Interviewer: What surface of the target does this antibody Fv cover?

Designer: It covers a patch of beta strands and an adjoining acidic loop on the preprotein translocase subunit SecA from Bacillales, possibly a single domain of it. All structures and outcomes here are computed predictions, untested by experiment.

Interviewer: The target sequence is: MYIVTFYEKSALVMSKLTTILPSVDEKITVKGRKGTVIKVDQIDERKIDVYVEFEKVVKKQVVIDDKKKKR

The starting antibody, numbered sequentially along each chain, is: VH: QVQLVQSGAEVKKPGSSVKVSCKASGYTFTSHSISWVRQAPGQGLEYLGYIFIKTGIKNYNDKFKGRVTITADKSTSTAYMELSSLRSEDTAVYYCARLNLSLSGNEPAVWGQGTMVTVSS VL: DVVMTQSPLSLPVTLGQPASISCRSSQSLVVGFEPPDLYWFQQRPGQSPRRLIYKVSNRDSGVPDRFSGSGSGTDFTLKISRVEAEDVGVYYCMQLDHHPYTFGQGTKLEIK

In silico complex, binder last:
């Protein structure tokens, strides 16, 4: 049983107890955010730090100009 | 007592490989990592990477990625570092070390005696 | 990579006087709420390194209390309150918060 802590750079995102260790390059969802594991660092016998590069969410802007009516 | 005892000095030609051993005693080998550090003559310390013995989790310094391989044999309590495609700039003393904190947070760091690797061209 | 910069690189000190060594990181070493994994090592002439300080300010077992560490963020300091002859050697800071782990360049302490 490991204590796995997920980080975005230096910011703690969450920790959980698990027997399943994430692998580098794995696609993962942490607290509803999608990302890719970029590093797995084992601190001691039980503590594992997992660094995730999260996908950015880009909001679509509303187009107010009707000249592009061919939708 | 906790000890890390390394293999003897080596003289190598450019383009060859070297494999340095590090035998641990006096503690639970699987509960810690072994790190590798080198020091060129008259120079500072340079980190190569580590292996956590129990899980096999490894991390290498990207400077050496592709040339450094770190392994361990749990049955003999021995860690290994292999450096391939040797260059004269790889001439250094190579150390193994137990650097991570214990679960109790207070075990001293332990270093091997060092292994001189000379790459002569 | 995180660059660790030590100052001074050469430190001549009179016996019995204090010494101070600075270590600065190229980025903050804060990870969560714990003290940074910022270590100090001593390497006496002809010997393997020896850890003096772990997590900024904690002395390893057997390290004399004249050695102390402090700092936060990007700025860290090792102090020796009264330098003794046996303190001659090179001192390194090391960060273990961001892989790859990196050392400072070293500070050579000498007796005047």
């Amino acid at each position: 049983m490991y204590i796995v802590t997920f980080y975005e750079k230096s910011a703690l995102v969450m920790s959980k107890l698990t027997t399943i260790l994430p692998s580098v390059d794995e696609k993962i969802t942490v607290k509803g955010r999608k990302g890719t594991v970029i590093k797995v660092d084992q601190i001691d016998e039980r503590k594992i730090d997992v660094y995730v590069e999260f996908e950015k969410v880009v909001k679509k802007q509303v187009v107010i100009d009707d000249k592009k009516k061919k939708r | 007592q906790v000890q890390l005892v390394q293999s003897g000095a080596e003289v190598k030609k450019p383009g060859s490989s070297v494999k340095v051993s590090c035998k641990a005693s006096g503690y639970t080998f699987t509960s810690h990592s072994i790190s590798w550090v080198r020091q060129a003559p008259g120079q500072g310390l340079e980190y190569l990477g580590y292996i956590f013995i129990k899980t096999g989790i490894k991390n290498y310094n990207d400077k050496f990625k592709g040339r450094v391989t770190i392994t361990a044999d749990k049955s003999t309590s021995t860690a290994y570092m292999e450096l391939s495609s040797l260059r004269s700039e790889d001439t250094a003393v190579y150390y193994c070390a137990r650097l991570n904190l214990s679960l109790s947070g207070n075990e001293p760091a332990v270093w091997g005696q060092g292994t001189m690797v000379t790459v002569s061209s | 990579d995180v660059v660790m910069t030590q100052s001074p690189l050469s430190l001549p000190v009179t016996l019995g006087q204090p010494a101070s060594i600075s270590c600065r990181s190229s980025q903050s070493l804060v990870v969560g709420f714990e003290p940074p994994d910022l270590y100090w090592f001593q390497q006496r002439p002809g010997q393997s390194p020896r850890r003096l300080i772990y997590k900024v300010s904690n002395r390893d077992s057997g390290v004399p209390d004249r050695f102390s560490g402090s700092g936060s963020g990007t700025d860290f300091t090792l102090k020796i309150s009264r330098v003794e002859a046996e303190d001659v050697g090179v001192y390194y800071c090391m960060q273990l918060d961001h892989h790859p782990y990196t050392f400072g360049q070293g500070t050579k302490l000498e007796i005047k």

What happens with heavy-chain E107Y in CDR-H3 and light-chain Y101L in CDR-L3?

Designer: Predicted affinity decreases sharply against the start, which is our reference, meaning the best design so far. Heavy-chain E107 has no stable target contact, but light-chain Y101 hydrogen-bonds to target D41, which leucine cannot do. The mutant cannot be placed reliably, and neither mutation can be blamed alone.

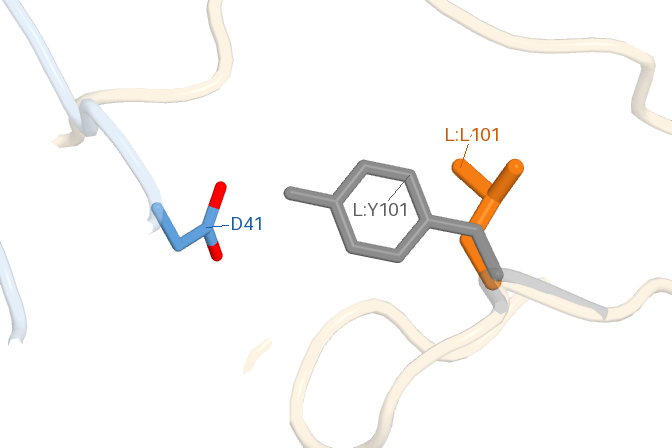
Light-chain Y101L on the reference pose near target D41, with the old side chain gray, the new orange and the target blue. Throughout, dashed lines are the polar contacts of just the one model drawn; some don't hold up in repeat predictions, and the text doesn't count them.

Interviewer: And heavy-chain I57L with N59K, in CDR-H2?

Designer: The modelled interaction gets weaker. In the reference, I57 rests against target V40 and Q42, and N59 hydrogen-bonds to the V40 backbone. Different branching or a longer, charged side chain might spoil that fit, though the mutant's position is uncertain.

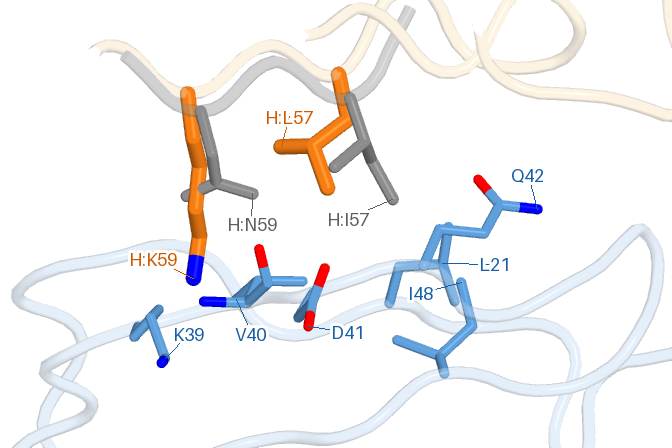
Heavy-chain I57L and N59K on the reference pose, near target V40 and Q42.

Interviewer: What about light-chain V31I, in CDR-L1?

Designer: It is predicted to bind more weakly. Valine lies against target Y7, and a little more hydrocarbon apparently does not help. With no dependable pose for the mutant, the cause is unclear.

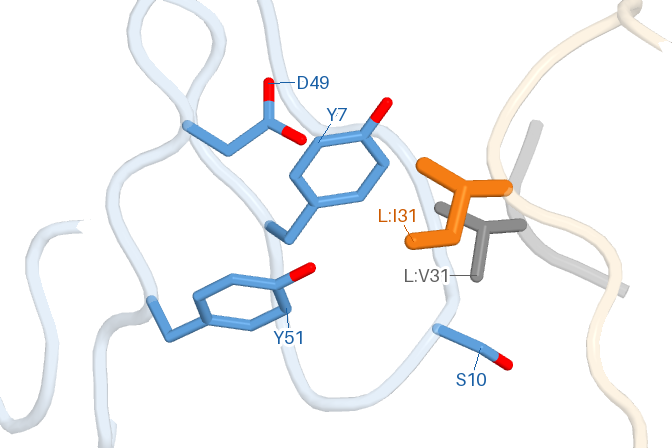
Light-chain V31I on the reference pose, near target Y7, S10, D49 and Y51.

Interviewer: How does heavy-chain F52K in CDR-H2 fare with light-chain H99W in CDR-L3?

Designer: The predicted effect is strongly negative. Heavy-chain F52 spreads across target Q42, D44 and E45, while light-chain H99 touches target K39. Lysine might seem suited to an acidic loop, but it gives up a broad ring, and tryptophan adds bulk. Either could contribute, as the new contacts are unresolved.

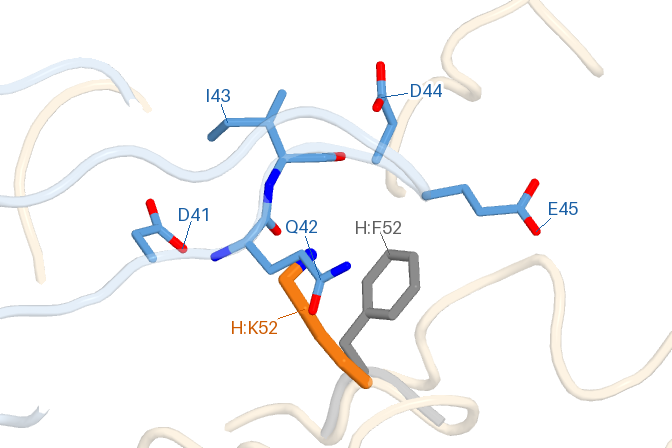
Heavy-chain F52K on the reference pose, near target Q42, D44 and E45.

Interviewer: And light-chain F33D, in CDR-L1?

Designer: Predicted affinity decreases. The phenylalanine makes no consistent target contact and the mutant has no trustworthy placement, so contacts do not explain this.

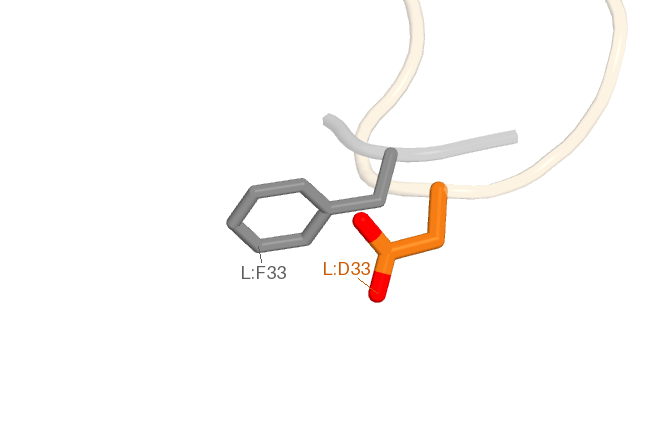
Light-chain F33D on the reference pose, with no target residue near enough to draw.

Interviewer: What does heavy-chain N59D do?

Designer: The modelled interaction gets much weaker. Asparagine hydrogen-bonds to the target V40 backbone. Aspartate has a similar shape but cannot donate a hydrogen bond, and it would bring negative charge near target D41. That is an inference, since the mutant's pose is unsettled.

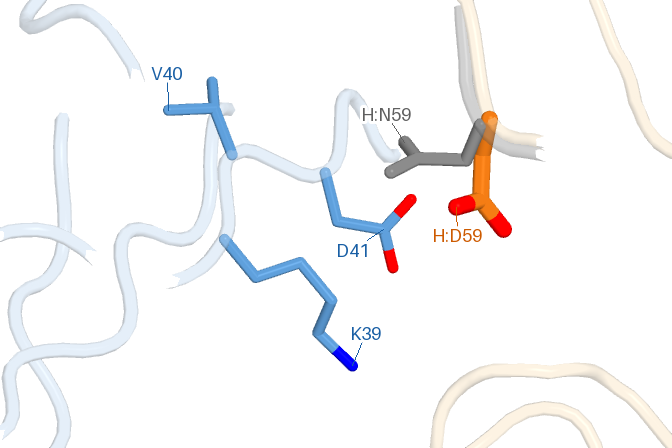
Heavy-chain N59D on the reference pose, near target K39, V40 and D41.

Interviewer: And heavy-chain T55S, in CDR-H2, with light-chain H99D?

Designer: This mutant is predicted to bind far more weakly. Heavy-chain T55 nestles against target Y2 and Q42 and hydrogen-bonds to the latter. Serine keeps the hydroxyl but drops the methyl, while aspartate replaces the ring beside target K39. Lost packing may outweigh any charge attraction, but no reliable pose confirms it.

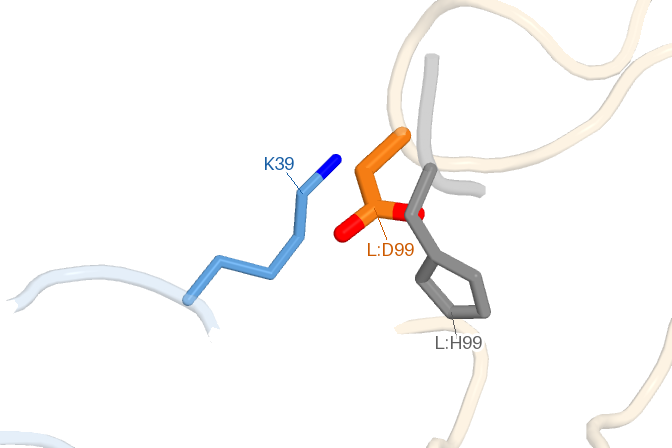
Light-chain H99D on the reference pose, near target K39.

Interviewer: What about light-chain D37R, in CDR-L1?

Designer: Predicted affinity increases greatly, and this mutant becomes the reference. Aspartate has no lasting target contact, whereas arginine reaches target I43 and lies against it. That added reach, or the removal of a negative charge facing an acidic surface, may outweigh arginine's closeness to the positive target K47.

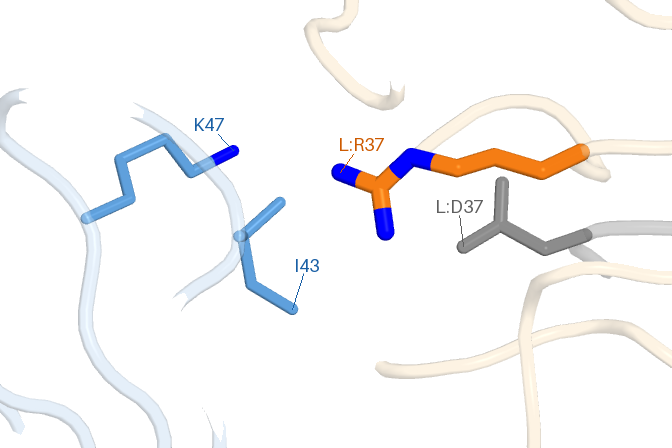
Light-chain D37R with target I43 and K47.

Interviewer: And light-chain R37V, at the same position?

Designer: The modelled interaction becomes far weaker. The contact with target I43 disappears, and the antibody adopts a different pose in which valine only grazes target R46. A short hydrophobic side chain seems a poor substitute, so simply lacking the negative charge is apparently insufficient.

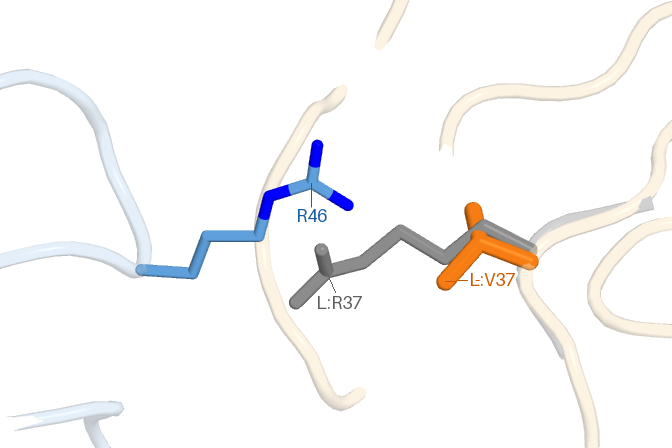
Light-chain R37V near target R46, with the reference overlaid on the mutant's pose.

Interviewer: How about heavy-chain N59F with S102K, in CDR-H2 and CDR-H3?

Designer: Predicted affinity decreases steeply. Phenylalanine loses the hydrogen bond to the target V40 backbone, and lysine loses serine's faint contact with target D44 and E45. Neither settles against the target. Heavy-chain T55 now meets target L21 and light-chain H99 hydrogen-bonds to target D41, evidently without compensating.

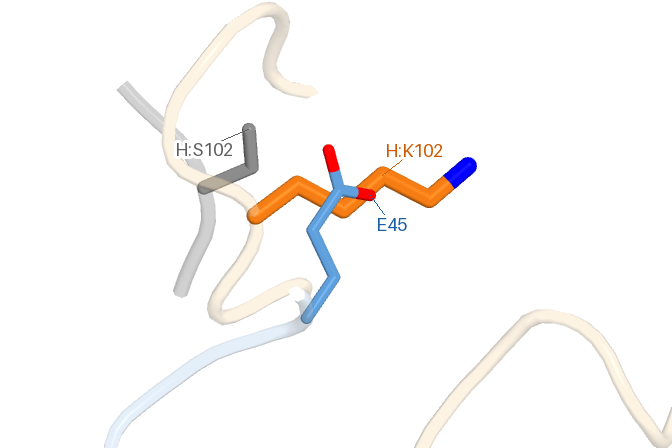
Heavy-chain S102K near target E45, with the reference overlaid on the mutant's pose.

Interviewer: And light-chain V31K with D97S, in CDR-L1 and CDR-L3?

Designer: The mutant is predicted to bind more tightly, so both mutations join light-chain D37R in the reference. Lysine keeps valine's contact with target Y7, adds packing against S10, forms a salt bridge with D49 and hydrogen-bonds to Y51. Serine just brushes target Y51, where aspartate has no regular contact. Light-chain Y101 also regains its hydrogen bond to target D41, missing in the preceding reference. Lysine's long stem and charged tip look well matched to this patch, but its contribution is not isolated.

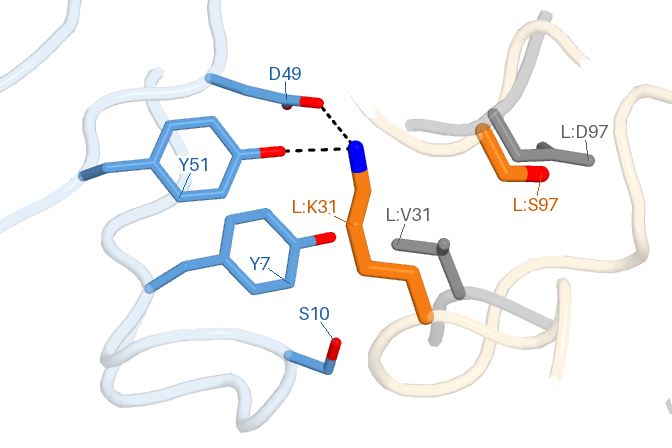
Light-chain V31K and D97S with target Y7, S10, D49 and Y51.

Interviewer: What comes of heavy-chain L103G, in CDR-H3, with light-chain R37Q?

Designer: Predicted affinity is essentially unchanged, and the reference stays. Leucine's packing against target K47 and arginine's against target I43 both vanish, with nothing in their place. Glutamine does remove the like charge beside K47, which might offset those losses, or these contacts may matter little in this background.

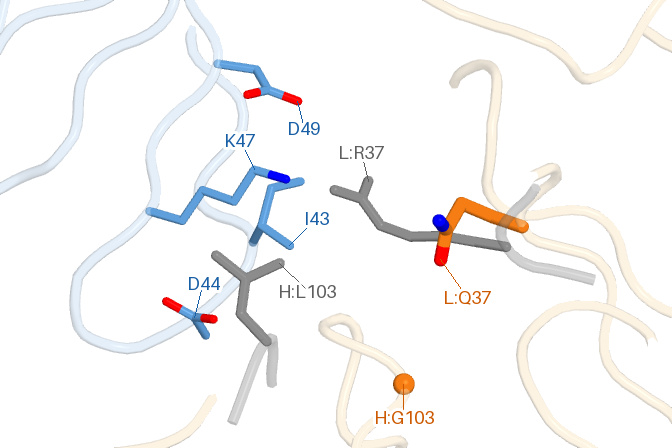
Light-chain R37Q and heavy-chain L103G with target I43, D44, K47 and D49.

Interviewer: And light-chain H99F with Y101H?

Designer: The predicted effect is about neutral, so neither is kept. Light-chain H99 now hydrogen-bonds to target K39 through its backbone, and phenylalanine does likewise. The new histidine loses tyrosine's bond to target D41, suggesting that bond is dispensable here. Meanwhile, heavy-chain L103 picks up target R46, and heavy-chain L101 leaves target I43.

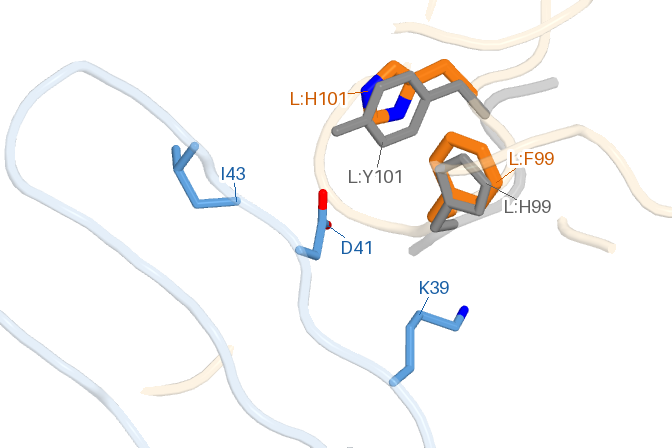
Light-chain H99F and Y101H with target K39, D41 and I43.

Interviewer: What about heavy-chain F52H with light-chain Q27L, the latter in CDR-L1?

Designer: The pair is predicted to bind more weakly. Histidine retains target Q42 but not D44 or E45, and leucine loses a glancing contact with target S10. Heavy-chain L101 also comes off target I43, and light-chain R37 moves from target K47. The smaller ring is a plausible cause, though the mutations are not separated.

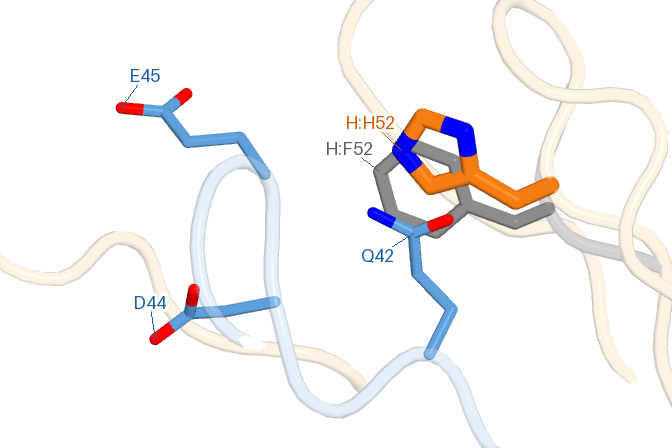
Heavy-chain F52H with target Q42, D44 and E45.

Interviewer: How does heavy-chain Y50L, in CDR-H2, fare?

Designer: Its predicted effect is negative. Tyrosine presses against target D41 and hydrogen-bonds to both D41 and the Q42 backbone, and leucine does none of this. The pose shifts, so that heavy-chain L101 and S102 gain contacts with the target's D44 and E45 loop, while heavy-chain S31 loses target E45 and heavy-chain I57 and N59 lose target V40. Tyrosine probably helps align the antibody along the strand.

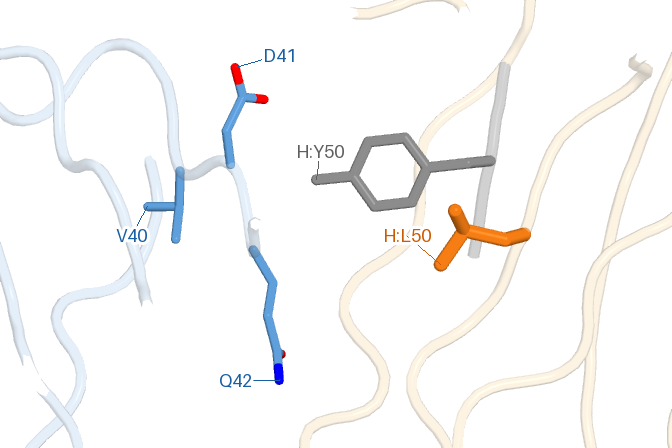
Heavy-chain Y50L with target V40, D41 and Q42.

Interviewer: And heavy-chain F52I?

Designer: Predicted affinity decreases a great deal. Isoleucine holds on to target Q42 but misses D44 and E45. Heavy-chain S31 loses its hydrogen bond to target E45, heavy-chain T55 loses its packing against target Q42, and light-chain R37 no longer sits near target K47. Being hydrophobic is apparently not enough, and a broad, flat ring seems to matter, consistent with the lysine and histidine mutants.

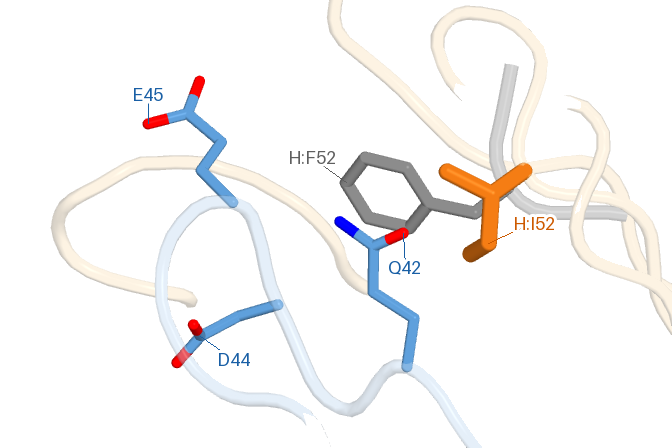
Heavy-chain F52I with target Q42, D44 and E45.

Interviewer: Which design comes out best overall?

Designer: The one carrying light-chain V31K, D37R and D97S. It is predicted to bind far more tightly than the start, with a confidently modelled interface. Its sequence is: VH: QVQLVQSGAEVKKPGSSVKVSCKASGYTFTSHSISWVRQAPGQGLEYLGYIFIKTGIKNYNDKFKGRVTITADKSTSTAYMELSSLRSEDTAVYYCARLNLSLSGNEPAVWGQGTMVTVSS VL: DVVMTQSPLSLPVTLGQPASISCRSSQSLVKGFEPPRLYWFQQRPGQSPRRLIYKVSNRDSGVPDRFSGSGSGTDFTLKISRVEAEDVGVYYCMQLSHHPYTFGQGTKLEIK

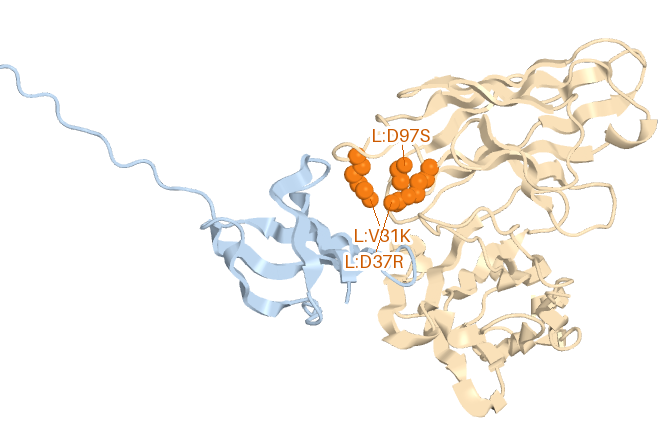
The whole final complex, with the target pale blue, the binder pale orange and side chains that differ from the start as orange spheres.

Interviewer: What does this target want from a binder?

Designer: The predictions favor a CDR-H2 fitted closely to target V40 through E45. On the heavy chain, that means a hydrogen-bonding tyrosine at 50, a phenylalanine ring at 52 and a neutral amide at 59. Threonine at 55 and isoleucine at 57 complete the packing, though their evidence comes from paired mutations.

On the light chain, they favor lysine at 31, reaching target Y7, D49 and Y51, together with serine at 97. Light-chain position 37 seems to prefer a long polar side chain, with arginine beside target I43 and glutamine tolerated in a paired mutant. Light-chain 99 and 101 and heavy-chain 103 allow some variation.

The predictions argue against aspartate or valine at light-chain 37, isoleucine at light-chain 31, aspartate at light-chain 33 or heavy-chain 59, and aliphatic replacements for the aromatic rings at heavy-chain 50 and 52. Positive charge appears useful where it adds contacts, but not where it displaces a close fit.